# Fitting a helical minibinder to a SnoaL-like domain

This site posed a problem of mixed chemistry: its aromatic and aliphatic side chains lay among charged ones, so a binder had to cover greasy surface without stranding polar groups. The target was a SnoaL-like domain-containing protein from Gammaproteobacteria, and the binder was a 75-residue helical miniprotein. All structures and binding effects described here were predicted by computer, and none was an experimental finding.

Target sequence: MTAANEFEIRYRCERLIYRFLRVLEGEQAQTADLFTEDGQAFKHVGRESIREHFAGIEAVDDNVNVNLCSNLLIDVDDEDHAKATNYVTHYVAARESQDLTDPEGTRVGGELDTPRSITRWSWEFRHVDGEWLISKLQWPEPVLLRKDVIDDL

Starting binder: SREELEREARRMLREVLRSVNFEELDEESQDDLREILFNYRKWGNPRLILILLDEYIEKIEEKYGPDYLERNRRR

Modelled complex:
Amino acid sequence: MTAANEFEIRYRCERLIYRFLRVLEGEQAQTADLFTEDGQAFKHVGRESIREHFAGIEAVDDNVNVNLCSNLLIDVDDEDHAKATNYVTHYVAARESQDLTDPEGTRVGGELDTPRSITRWSWEFRHVDGEWLISKLQWPEPVLLRKDVIDDL
Amino acid sequence: SREELEREARRMLREVLRSVNFEELDEESQDDLREILFNYRKWGNPRLILILLDEYIEKIEEKYGPDYLERNRRR
């Protein structure tokens, strides 16, 4: 495998991670389209099982969620397989119905507060018919939790 | 209100945690509870937590009997 091909694979996998995290902000059922047909997210296996899971969350989630990726490491195994790990910093706020400070239509979603969590994510990717897709997303590991989240249990 | 929902979700999750003997549950029931804890800790979505807990309670009572949670509840 050439260095240029490996760099392109890293780029495509990195974009999948960014797209996944952006879709979580309000179009969560669409996450399933980023997975292989037989893909797995947490315990949910298959694209339609994944779609049902995230659609269920989307239907009841009225928060603003921002998930920021950092410390991204991508290992390209071969021309058809790659893996990644990263940290995700998650901010959450109550959704504001209107942003009076931006009359031109850009929404500011809510008040910024300390992050709820920093979690470690592990991904697998597969090249299928000219397209790179997520083949597996493991349960994120909690690394740091906000104090009120820790104290409440 | 949001605060009320968050308190209720936390209370209900705490009750379930005190009412199961985790190490005696089957692997599926252990994994389901781990998922609920992950969703509570990571996402902080009280409505989702309440839905997941209702479903979990039904599943536990179907597997282990309708009185299971009451009998195993710790103070």

Each trial made one or more swaps in the working design, the best binder so far, and was compared with it. Residues belong to the binder unless marked as the target's.

## Trial 1: Lys42Phe

Lys42, in helix 2, hydrogen-bonded to target Asn67 and His90 and lay against target His90 and Trp121. Swapping it for phenylalanine made for a better predicted binder, which became the working design. The ring kept that packing and gave up the side-chain hydrogen bonds, while its backbone bonded to target His90 and Arg116. These aromatic surroundings probably suited a ring better than a charge.

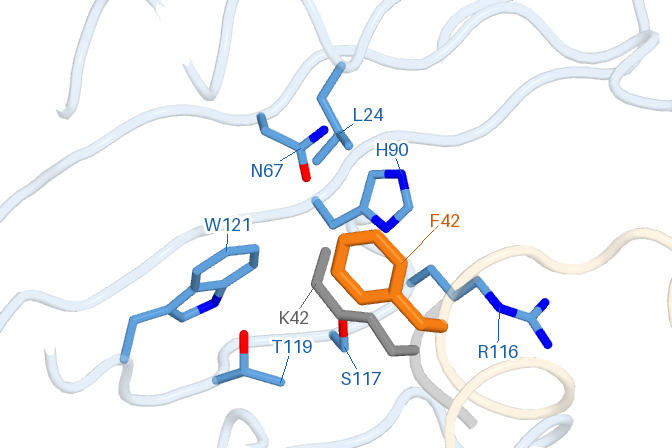
Lys42Phe near target His90 and Trp121, with the old side chain gray, the new one orange and target residues blue. In every panel, a dashed line is a polar contact in that particular model; the text counts only contacts that most of the models share.

## Trial 2: Glu27Arg, Asn39Ser, Phe42Lys, Glu61Arg

Phe42 rested on target His90 and Trp121, Asn39 grazed the target, and Glu27 and Glu61 had no lasting contact. With these swaps, predicted association was strongly disfavored relative to the working design. Lys42 recovered its earlier contacts, and the other new residues made none. Losing the ring plausibly contributed, although it could not be blamed alone.

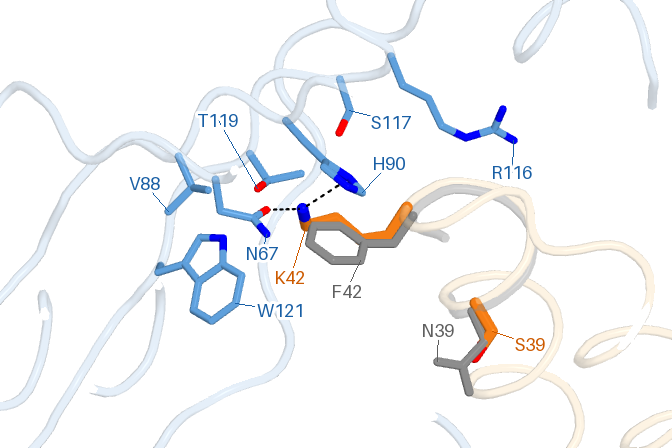
Phe42Lys and Asn39Ser with target Asn67, His90 and Trp121.

## Trial 3: Leu52Tyr

Leu52, in helix 3, had no steady hold on the target. With tyrosine there, predicted affinity rose, and the swap was kept. The larger ring just reached target His53 and Ile57, perhaps covering the interface's edge, though so light a touch explained little.

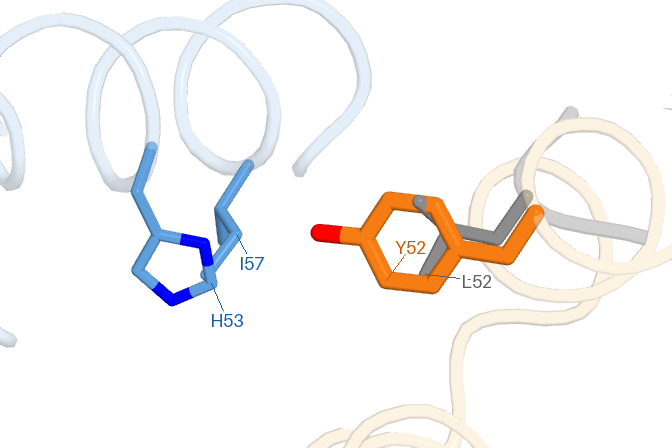
Leu52Tyr with target His53 and Ile57.

## Trial 4: Leu13Val, Phe38His, Gly44Thr, Leu48Ala

Leu13 lay against target Leu153, Phe38 against target Trp139 and Pro140, and Leu48 against target Ile57 and Val60. The backbone of loop residue Gly44 bonded to target Asn63. Together, the swaps made for a much worse predicted binder. It could not be placed reliably, possibly because several hydrophobic contacts were weakened at once.

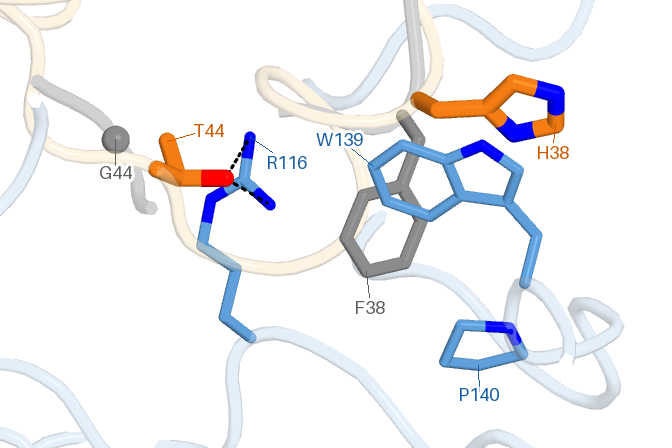
Gly44Thr and Phe38His with target Arg116, Trp139 and Pro140.

## Trial 5: Arg2Tyr, Leu17Thr, Glu35Lys, Arg41Lys

In helix 1, Arg2 paired with target Asp62 and Leu17 brushed target Leu153. In helix 2, Glu35 formed a salt bridge with target Lys43, and Arg41 contacted target Arg116 and Val149. This variant's modelled association was heavily disfavored. No trustworthy arrangement emerged, and disrupting the charge pairs was one plausible cause.

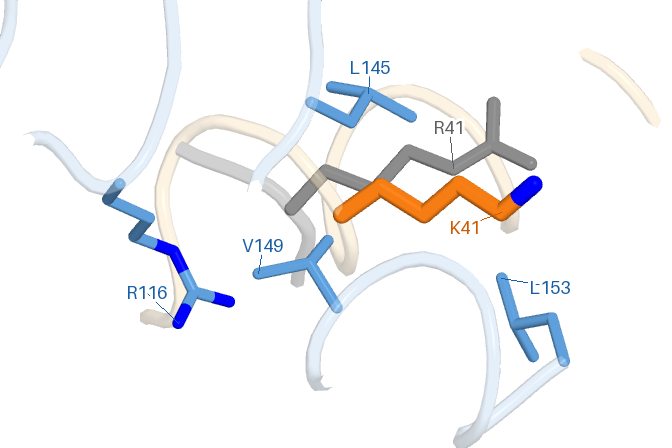
Arg41Lys with target Arg116, Leu145, Val149 and Leu153.

## Trial 6: Asp31Ser, Glu35Gln, Gly44Ala, Arg47Tyr

Asp31 skimmed target Lys43 and Glu35 paired with it, while Gly44 bonded to target Asn63 and Arg47 paired with target Asp62. When these swaps went in, predicted affinity fell sharply. The binder's position was uncertain. Neutralizing complementary charges may have hurt, as may adding a side chain to the loop glycine.

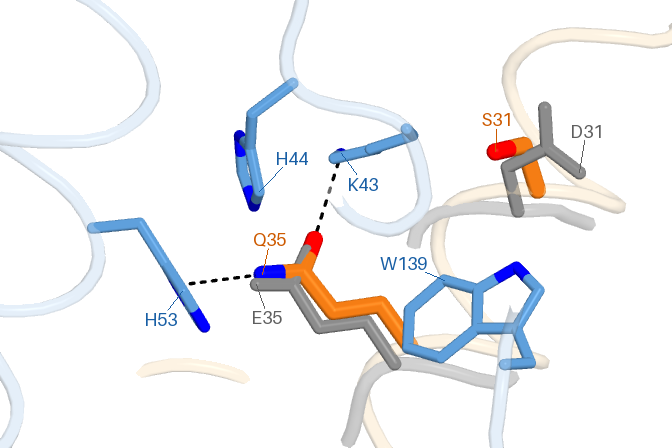
Glu35Gln and Asp31Ser with target Lys43, His44, His53 and Trp139.

## Trial 7: Phe38Gln

Phe38, in helix 2, covered target Trp139 and Pro140. Glutamine left predicted binding about unchanged, and the working design stayed as it was. Gln38 still lay against target Trp139, now joined by binder Asn39 and Phe42, although some contacts elsewhere lapsed. An aromatic ring was apparently dispensable here.

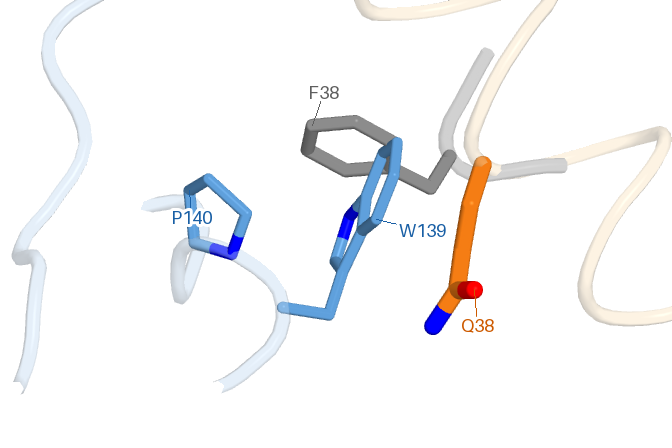
Phe38Gln with target Trp139 and Pro140.

## Trial 8: Arg47Ala

Arg47, in helix 3, formed a salt bridge with target Asp62. With alanine, predicted association was disfavored relative to the working design. The methyl group only grazed target Val60, so the lost charge pair was the likely cost.

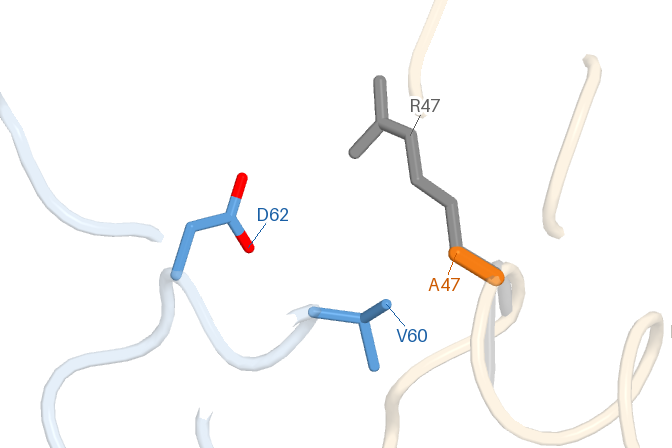
Arg47Ala with target Val60 and Asp62.

## Trial 9: Leu37Trp

Leu37, in helix 2, lightly touched target Leu153. With tryptophan in its place, computed affinity dropped steeply. The indole did settle against that leucine, but binder Tyr40 lost its hold on target Asp152. The added bulk may have disturbed neighboring packing more than the new contact repaid.

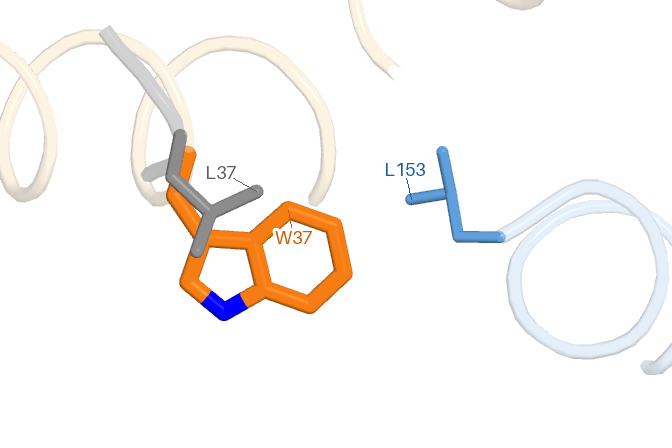
Leu37Trp with target Leu153.

## Trial 10: Leu48Ala

Leu48, in helix 3, nestled against target Ile57 and Val60. Alanine made for a far worse predicted binder. It reached only the valine, and binder Arg47 lost its salt bridge among other shifts. The leucine probably seated this helix on the hydrophobic patch.

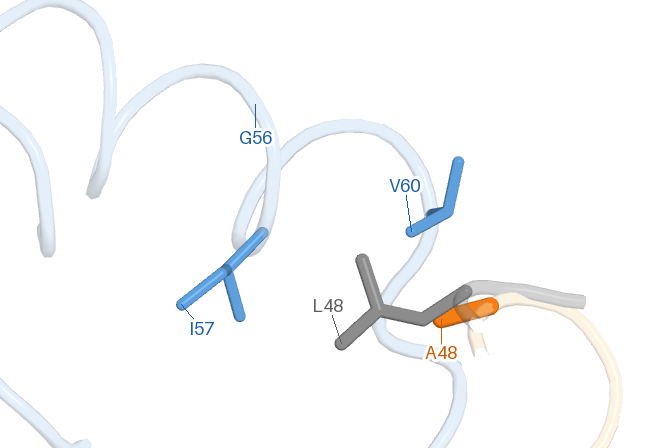
Leu48Ala with target Gly56, Ile57 and Val60.

## Trial 11: Arg2Val, Leu13Val, Arg41Tyr, Tyr52Gln

Arg2 engaged target Asp62 and Asn63, Leu13 met target Leu153, Arg41 met target Arg116 and Val149, and Tyr52 brushed target His53 and Ile57. The variant's predicted association was strongly disfavored. Tyr41 spread across target Pro142, Leu145, Val149 and Leu153, but the other swapped positions lost contact. Those losses may have outweighed any benefit from the ring.

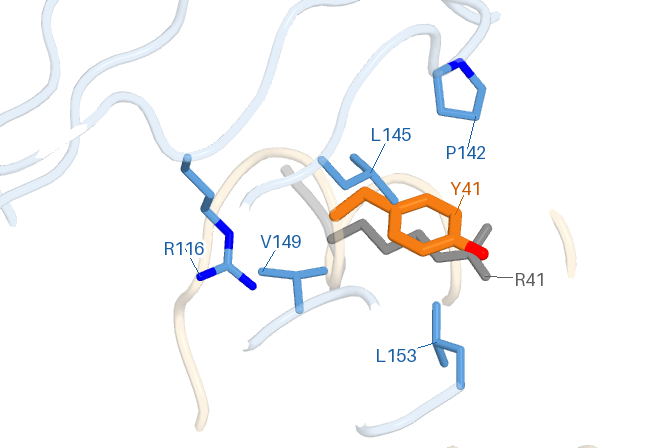
Arg41Tyr with target Pro142, Leu145, Val149 and Leu153.

## Trial 12: Arg10Ser, Asp32Pro, Arg41Lys, Trp43Tyr

Arg10 paired with target Asp152 and Asp32 with target Lys43. Arg41 lay on target Val149, and Trp43 spanned target Leu24 and Ile57. With these swaps, expected affinity fell a long way. Both salt bridges vanished, Lys41 shifted to target Leu145 and Leu153, and Tyr43 no longer reached target Leu24. Proline may also have strained helix 2, but no cause was isolated.

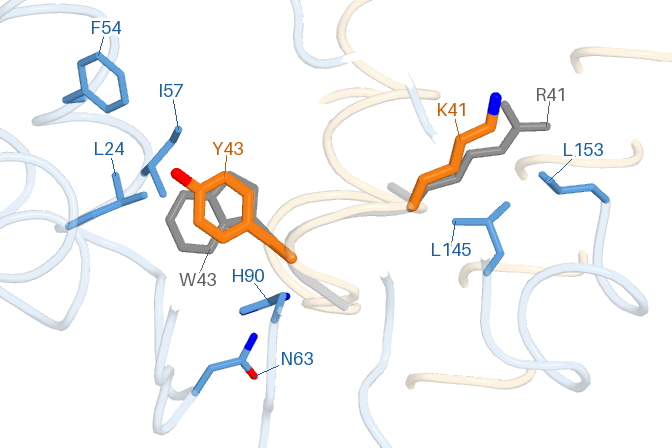
Trp43Tyr and Arg41Lys with target Leu24, Ile57, Leu145 and Leu153.

## Trial 13: Phe38Gln, Asn39Ala, Tyr40Phe, Arg41Thr

Along helix 2, Phe38 covered target Trp139 and Pro140, Asn39 had no steady partner, Tyr40 hydrogen-bonded to target Asp152, and Arg41 lay on target Val149. The swaps made for a better predicted binder, and all were carried forward.

Gln38 met target Phe42 and Trp139, Phe40 rested on target Val149 and Leu153, and Thr41 on target Leu145. Positions 40 and 41 kept their backbone bonds to target Arg116. Binder Arg10 traded its salt bridge for hydrogen bonds to the backbone of target Asp148, Val149 and Asp151. Since Phe38Gln alone had been neutral, the gain probably involved the other swaps, perhaps through a closer hydrophobic fit.

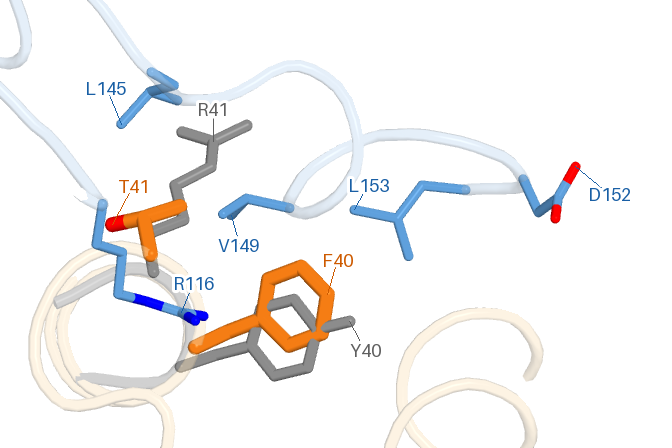
Tyr40Phe and Arg41Thr with target Arg116, Leu145, Val149, Asp152 and Leu153.

## Trial 14: Glu35Asn, Leu48Phe

Glu35 paired with target Lys43 and hydrogen-bonded to target His44 and His53, while Leu48 sat on target Ile57 and Val60. With both replaced, modelled association was heavily disfavored. No dependable complex was obtained. Asparagine's lack of charge and reach, phenylalanine's bulk, or both could have been responsible.

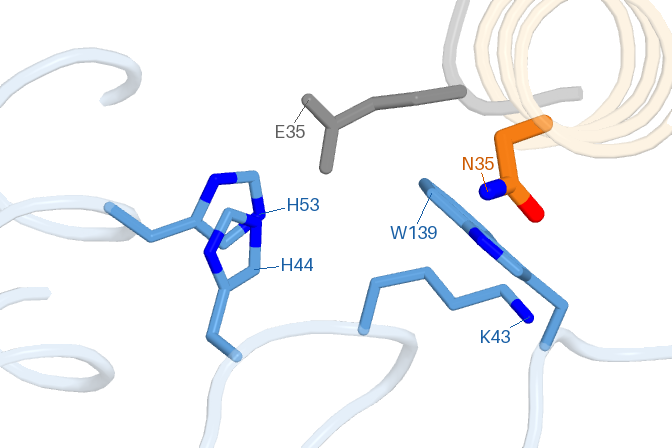
Glu35Asn with target Lys43, His44, His53 and Trp139.

## Trial 15: Arg7Glu

Arg7, in helix 1, made no persistent target contact. When glutamate replaced it, predicted affinity fell. Glu7 made no contact either, and binder Asp31 slipped off target Trp139. The contacts did not explain the result, though longer-range repulsion from the acidic target was conceivable.

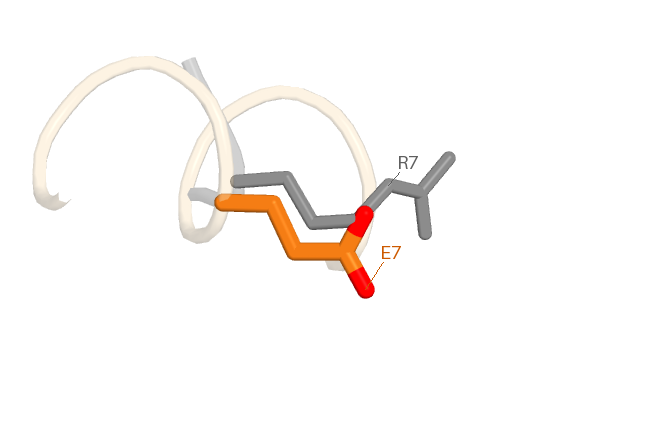
Arg7Glu, with no target residue close enough to draw.

## Trial 16: Glu35Lys

Glu35 still engaged target Lys43, His44, His53 and Trp139. Lysine alone made for a far worse predicted binder, which could not be positioned with confidence. Putting a positive charge beside target Lys43 likely turned attraction into repulsion.

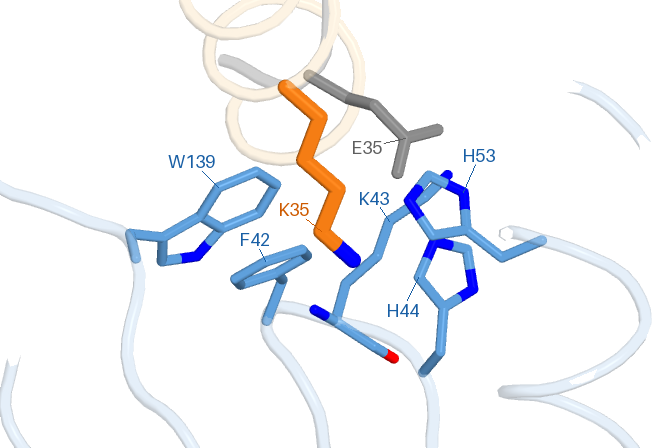
Glu35Lys laid onto the earlier design's pose, with target Lys43, His44, His53 and Trp139.

## Trial 17: Ile36Val, Tyr56Phe

Neither Ile36 in helix 2 nor Tyr56 in helix 3 steadily touched the target. With these swaps, predicted association was favored over the working design, and both were kept. The new residues also stayed off the target, leaving the gain unexplained by contacts. Better packing within the binder was one possibility.

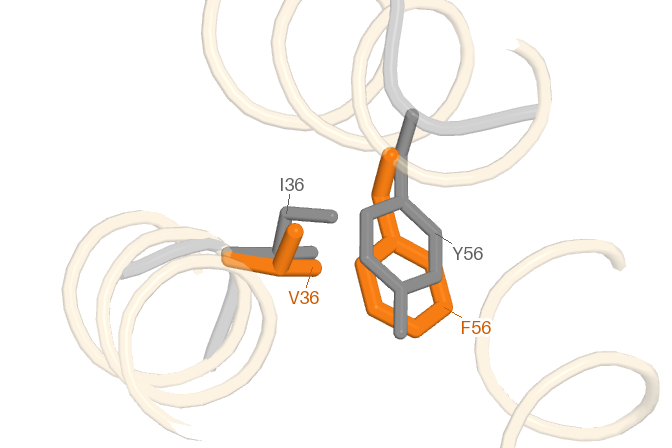
Ile36Val and Tyr56Phe, with no target residue near enough to draw.

## The resulting design

The best design overall came from trial 17 and carried Ile36Val, Phe38Gln, Asn39Ala, Tyr40Phe, Arg41Thr, Lys42Phe, Leu52Tyr and Tyr56Phe. It was predicted to bind far better than the starting design, with a confidently modelled interface.

Final binder: SREELEREARRMLREVLRSVNFEELDEESQDDLREVLQAFTFWGNPRLILIYLDEFIEKIEEKYGPDYLERNRRR

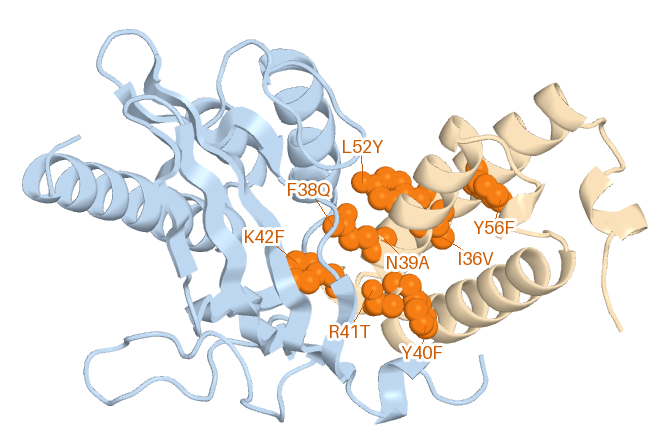
The whole final complex, with the target pale blue, the binder pale orange and side chains that differ from the start as orange spheres.

## What this target wants

The predictions favored hydrophobic anchors: an aromatic ring at position 42 against target His90 and Trp121, and leucine at 48 on target Ile57 and Val60. Trp43 and Phe40 extended that packing, though neither was tested alone. Positions 40 and 41 bonded to target Arg116 through their backbones, and position 38 accepted either phenylalanine or glutamine.

Around this core, the predictions favored complementary charge, above all glutamate at 35 facing target Lys43, with Asp32 sharing that partner. Arg2 and Arg10 engaged acidic stretches of the target. Arginine at 47 outperformed alanine, although its salt bridge was not evident in the final model, and tyrosine at 52 outperformed leucine.

The predictions argued against reversing the charge at 35 or 7, shrinking Leu48, and placing tryptophan at 37, where extra contact with the target came with much weaker predicted binding.